Editing a minibinder against a TNT domain-containing protein

The target, from an Enterobacterales TNT domain-containing protein: MHNPSKWVDPFGLSGTSKVISDANSWNRFQARSAGGMFKSRTEAAKAYHLWKKQDWAALEKMMPPGSWPPNNGFVTVEHVVLQPGTKIDRYGGWLDKNGKFNDTGSFVAPAGASFESRALQQSALEKPYTVYEVIKPISAEGGSAIPWFGQPGMGMQYDFQKYGHNIQTLIDGKFIKKIP

The starting 74-residue minibinder: MELTRAERRAQQRRRLEEAQRRFEEAERRFGEAVDRSDEAGFDQGELTRAVEGFYDAFENLEDVQREFIEFFAQ

The site is mostly helical, including the target's Trp26, Asn27 and a stretch from Arg41 to Lys53. The binder meets it with two helices. All structures and binding effects here are computed, not measured. Each round edits the incumbent, the best binder so far, and edits carry forward only when the variant beats it.

Is there any binding benefit from Val51Gln with Glu59Ala?

Prediction: None; the pair is a large liability. Val51, on the binder's second helix, rests against target Arg41 and Thr42, while binder Glu59 has no steady partner. The variant cannot be placed reliably, possibly because a longer, polar glutamine suits valine's spot poorly.

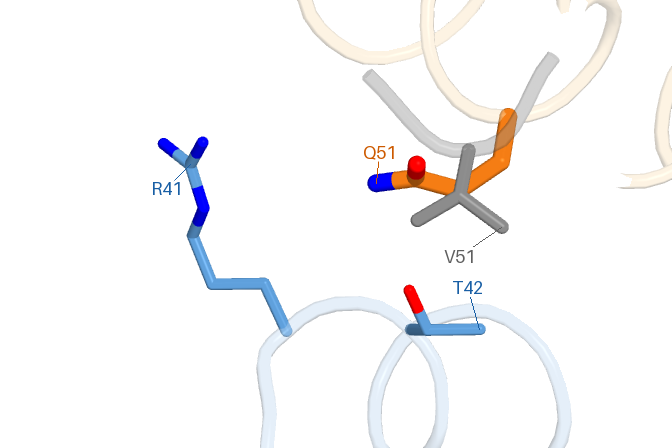
Val51Gln beside target Arg41 and Thr42, with the old side chain gray, the new one orange and target residues blue. Each close-up shows one of several predicted models, with close polar atoms joined by dashes; the text follows the consensus of the predictions, so the two can differ.

True or false: the Gln11Glu, Phe30Leu, Glu62Asp variant binds less tightly than the incumbent.

Prediction: False; it binds far more tightly and becomes the incumbent. On the first helix, Phe30 spans target Ala45, Lys46 and His49, whereas leucine touches only Ala45. The binder shifts, bringing its Asp35 against target His49 and its Val51 against target Ala45. Binder position 62 gains target Trp7, and position 11 stays unengaged. The smaller leucine may allow closer seating, though no edit is tested alone.

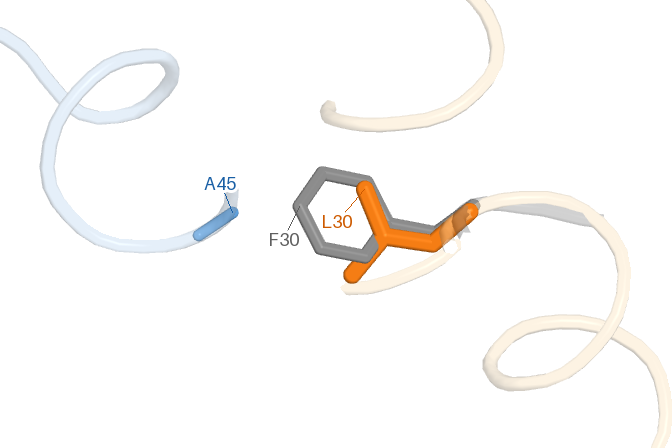
Phe30Leu beside target Ala45, with the old binder laid onto the new pose.

Where does Gly31Tyr with Asp35Lys and Phe72Leu belong: stronger binder, weaker binder, or no change?

Prediction: Much weaker binder. The binder's Gly31 backbone and Asp35 both hydrogen-bond to target His49, and the aspartate forms a salt bridge with target Lys53. These links vanish. The tyrosine meets Lys53 instead, and the new lysine may be repelled by it. Binder position 72 also loses target Phe11.

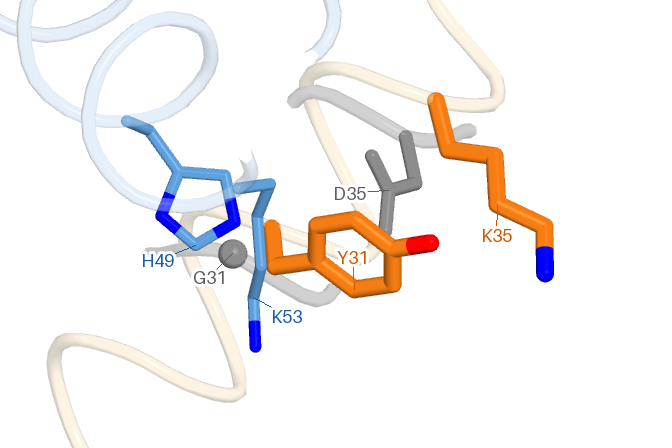
Asp35Lys and Gly31Tyr beside target His49 and Lys53.

Does binding benefit from Leu47Asn, Phe58Tyr and Leu61Ile?

Prediction: No, it suffers greatly. Along the second helix, polar Asn47 gives up leucine's packing against target Thr42. Binder Tyr58 keeps target Ala23 and Trp26 and hydrogen-bonds to Asn27, while binder position 61 remains marginal. The lost nonpolar contact may outweigh the new bond.

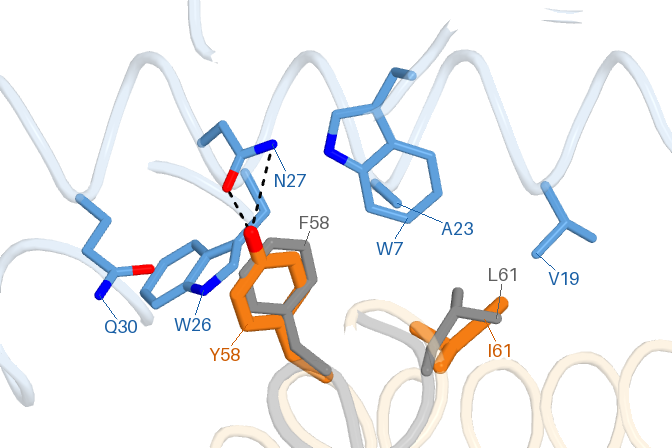
Phe58Tyr and Leu61Ile near target Val19, Ala23, Trp26 and Asn27.

True or false: Val51Gln, Asp62His and Phe68Thr together loosen binding.

Prediction: True, by a wide margin. In the incumbent, Val51 nestles among target Arg41, Thr42 and Ala45, while binder Asp62 and Phe68 touch target Trp7 and Phe11 respectively. No dependable bound arrangement emerges for the variant. Glutamine at 51 is again a suspect, though again in company.

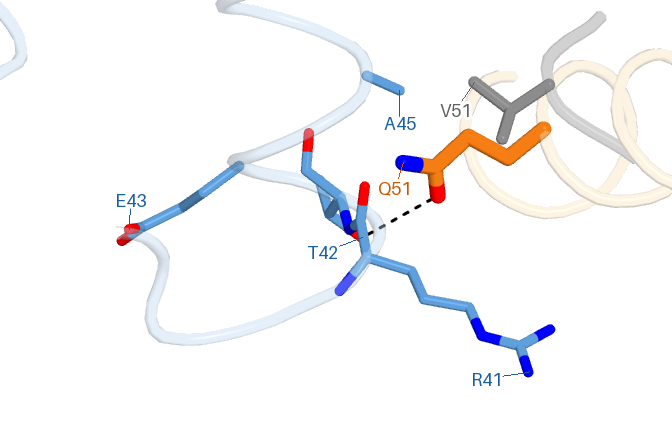
Val51Gln near target Arg41, Thr42 and Ala45.

Does Val34Met with Phe58Met make a stronger binder, a weaker binder, or no change?

Prediction: Much weaker binder. Binder Met34 adds target Ala45 to valine's partners, Lys46 and His49. Binder Met58 keeps only target Trp26, losing the ring's contacts with Ala23 and Asn27. The binder moves and its Leu47 leaves target Thr42, suggesting that the flexible methionines disturb the fit.

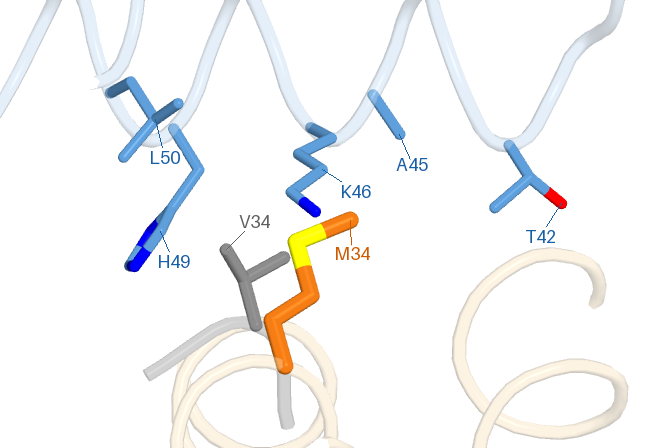
Val34Met near target Ala45, Lys46 and His49.

Any binding benefit from Glu27Met, Val34Ala and Tyr55Phe?

Prediction: None; they are a liability. Replacing Glu27 on the first helix removes a like-charge encounter with target Asp22, but also a salt bridge to target Lys52. Binder Ala34 no longer reaches target Lys46. Binder Phe55 still lies against target Trp26 and Arg41, but lacks the hydroxyl to bond with Arg41's backbone. Any of these losses could matter.

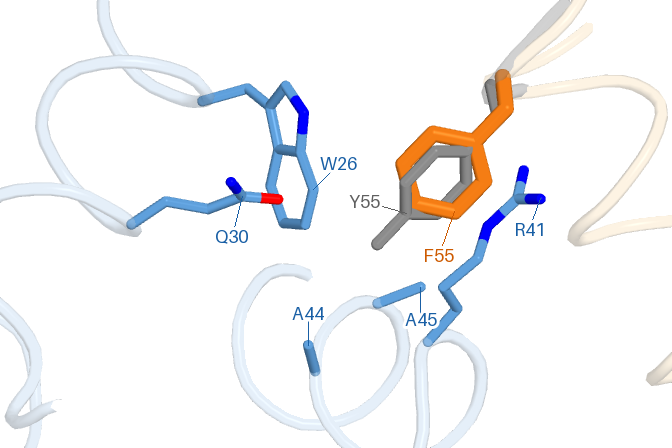
Tyr55Phe near target Trp26 and Arg41.

True or false: the Leu30Ile, Tyr55Leu, Phe58Tyr variant holds the target less tightly than the incumbent.

Prediction: True, it binds less tightly. Binder Leu55 loses target Trp26 and the Arg41 backbone bond, and binder Ile30 trades target Ala45 for His49. In the shifted pose, binder Tyr58 hydrogen-bonds to target Asn27, but binder Val34 disengages and Asp35 loses its bond to target His49. Both helices seem to pay.

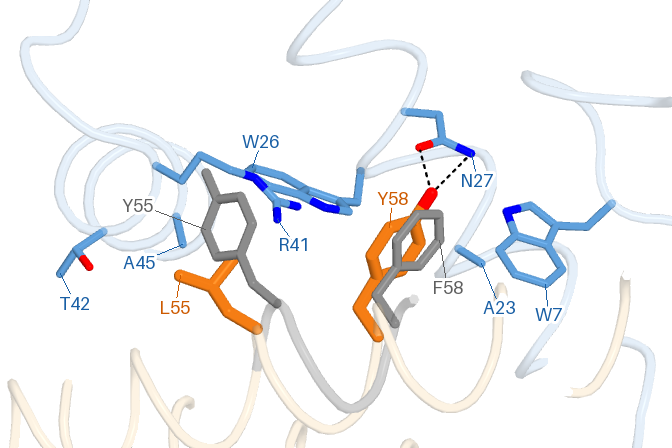
Phe58Tyr and Tyr55Leu near target Trp26, Asn27 and Arg41.

Which bin fits Leu30Phe, Val34Ala and Phe58Met: stronger binder, weaker binder, or no change?

Prediction: Much weaker binder. Binder Phe30 regains target Lys46 and His49, yet binder Val51 slips off target Ala45, reversing a gain from round two. Binder Ala34 only grazes target His49, and Met58 retains just target Trp26. Broader contact at one position may come at the expense of others.

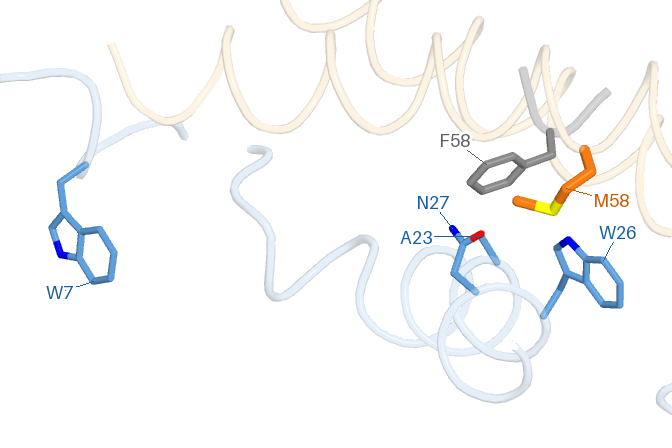
Phe58Met near target Ala23, Trp26 and Asn27.

Is any binding gained from Asp35Asn with Phe58Asn?

Prediction: No benefit, no harm, so the incumbent stays. Binder Asn35 gives up the salt bridge but hydrogen-bonds to target His49 and Lys53. Binder Asn58 still touches target Trp26 and, along with binder Asp62, now bonds to target Asn27. Small polar groups appear workable at both positions, although opposing effects could cancel.

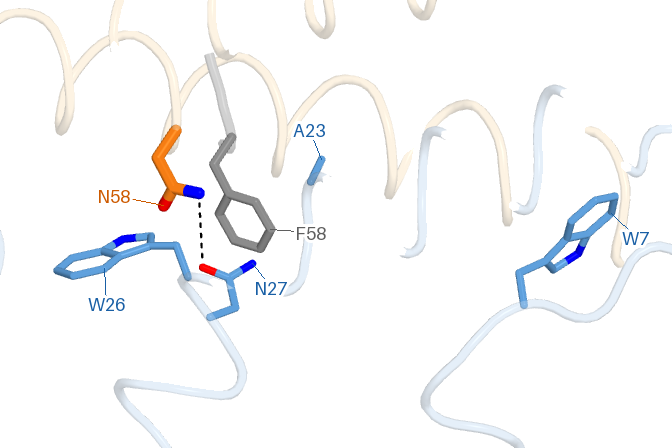
Phe58Asn near target Trp26 and Asn27.

True or false: Glu27Met, Tyr55Phe and Leu61Tyr leave binding weaker than the incumbent's.

Prediction: True, it is weaker. As in round seven, the salt bridge to target Lys52 and the bond to the target's Arg41 backbone disappear. Binder Tyr61 settles against target Ala23 without rescuing the variant. With binder Val34 intact this time, at least one of those polar links probably matters.

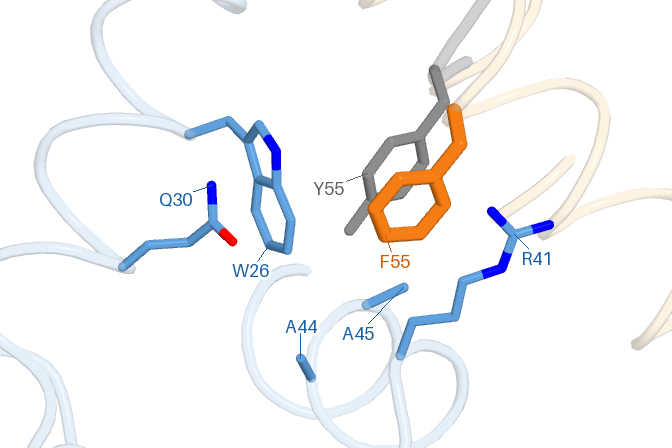
Tyr55Phe beside target Trp26 and Arg41.

How does Asp38Glu with Tyr55Trp sort: stronger binder, weaker binder, or no change?

Prediction: Weaker binder. Binder Trp55 keeps the bond to the target's Arg41 backbone but exchanges target Trp26 for Ala44 and Ala45. The binder shifts, its Leu47 and Val51 losing target Thr42 and Arg41 respectively, perhaps to accommodate the larger ring. Position 38, in the binder's loop, loses only a faint touch on target Lys46.

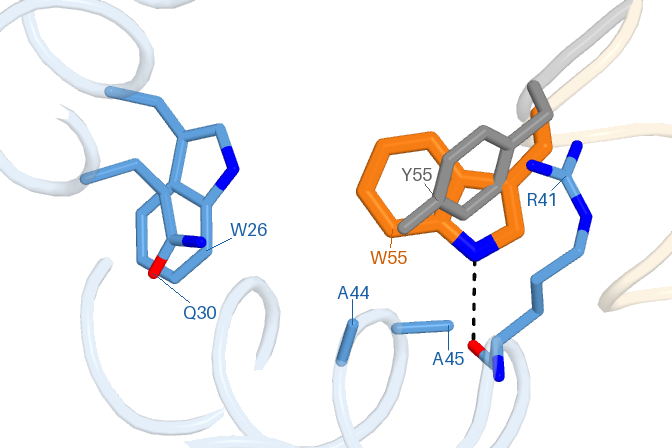
Tyr55Trp near target Trp26, Arg41, Ala44 and Ala45.

Do Arg13Tyr, Gln20Leu and Val34Phe bring any binding benefit?

Prediction: None; they do harm. On the first helix, Tyr13 remains peripheral, Leu20 adds target Ile20, and Phe34 spreads onto target Thr42 and Ala45. Meanwhile binder Leu47 loses target Thr42, and binder Asp35 its packing against target His49. The bulky phenylalanine may displace useful neighbours.

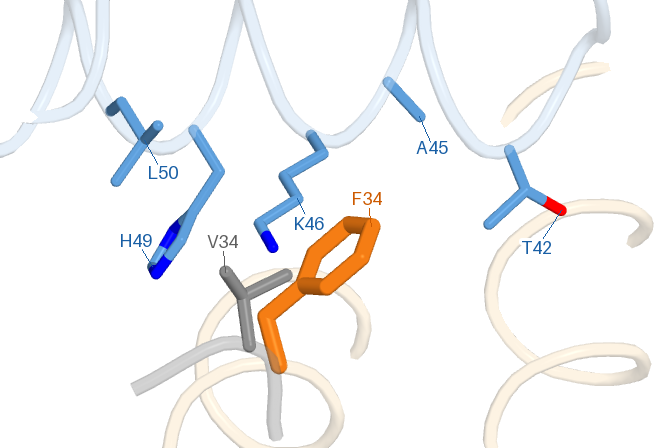
Val34Phe near target Thr42, Ala45, Lys46 and His49.

True or false: the Asp35Gly, Val51His, Phe72Ile variant binds less tightly than the incumbent.

Prediction: True, far less tightly, and its placement is too uncertain to assign contacts. Glycine removes the side chain that engages target His49 and Lys53, and isoleucine replaces the ring on target Phe11. Histidine, like glutamine, may be too large or polar for binder position 51.

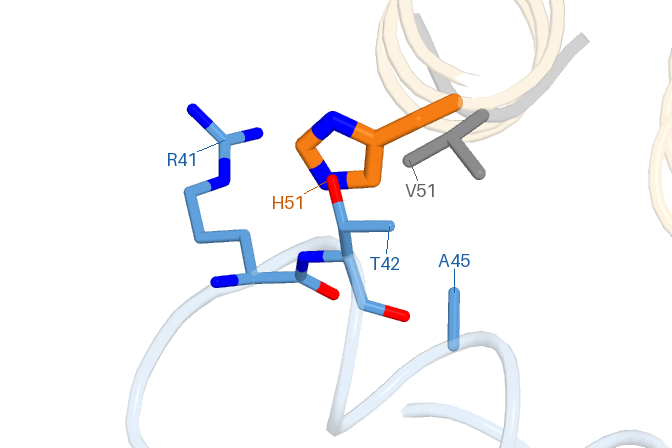
Val51His near target Arg41, Thr42 and Ala45.

Stronger binder, weaker binder, or no change: which describes Phe58Asn with Gln65Met?

Prediction: Stronger binder, and the new incumbent. Binder Asn58 again touches target Trp26 and bonds to Asn27, while binder position 65 moves from target Trp7 to Ile20, a natural nonpolar partner for methionine. Binder Glu27 draws away from target Asp22 and hydrogen-bonds to target Tyr48. Round ten's tie with Asn58 hints that Met65 helps, but that variant also changed position 35, so the credit stays shared.

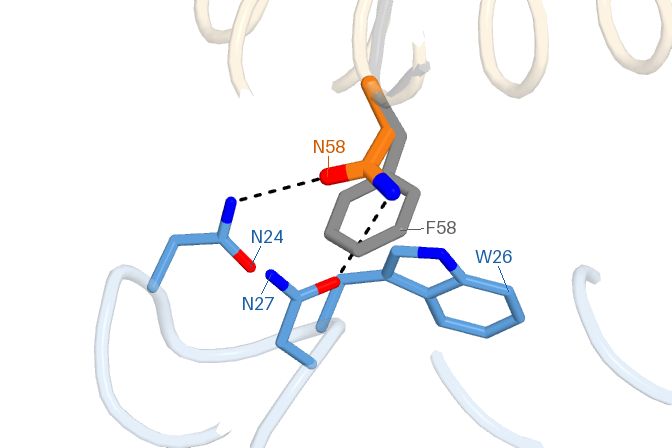
Phe58Asn near target Asn24, Trp26 and Asn27, with the old binder laid onto the new pose.

Is there a binding benefit from Val51Ile with Asp62Glu?

Prediction: Neither benefit nor harm, and the incumbent stands. Binder Ile51 keeps target Thr42 and Ala45 but loses Arg41; it is plausibly tolerated because it is branched and nonpolar like valine. Binder Glu62 preserves the bond to target Asn27 and adds Ile20, while binder Leu47 comes off target Thr42.

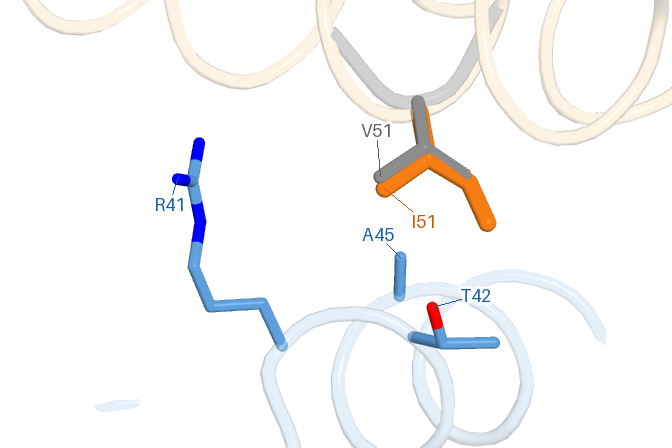
Val51Ile near target Arg41, Thr42 and Ala45, with the old binder laid onto the new pose.

The best design overall comes from round fifteen and carries Gln11Glu, Phe30Leu, Phe58Asn, Glu62Asp and Gln65Met. Its interface is confidently modelled, and its predicted binding is far better than the starting design's.

Its sequence: MELTRAERRAEQRRRLEEAQRRFEEAERRLGEAVDRSDEAGFDQGELTRAVEGFYDANENLDDVMREFIEFFAQ

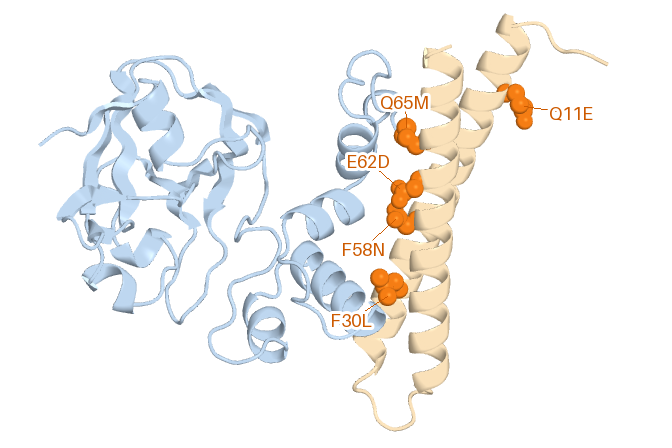
The whole final complex, with the target pale blue, the binder pale orange and side chains that differ from the start as orange spheres.

What does this target want from a binder? Since edits come in groups, each preference is an inference. On the first helix, the predictions favor modest nonpolar side chains, Leu30 and Val34, against target Ala45, Lys46 and His49. Around them, they favor binder Glu27 facing target Tyr48 and Lys52, binder Gly31 beside target His49, and aspartate or perhaps asparagine at 35 for target His49 and Lys53.

On the second helix, they favor Leu47 and valine or isoleucine at 51 near target Thr42, plus Tyr55, which combines contact with target Trp26 and a bond to the Arg41 backbone. Asparagine at 58 and an acid at 62 suit target Asn27, and methionine at 65 suits target Ile20. The predictions argue against glutamine or histidine at binder position 51, lysine at 35, bulky rings at 30, 31 or 34, tyrosine or methionine at 58, and shrinking Val34 or replacing Tyr55.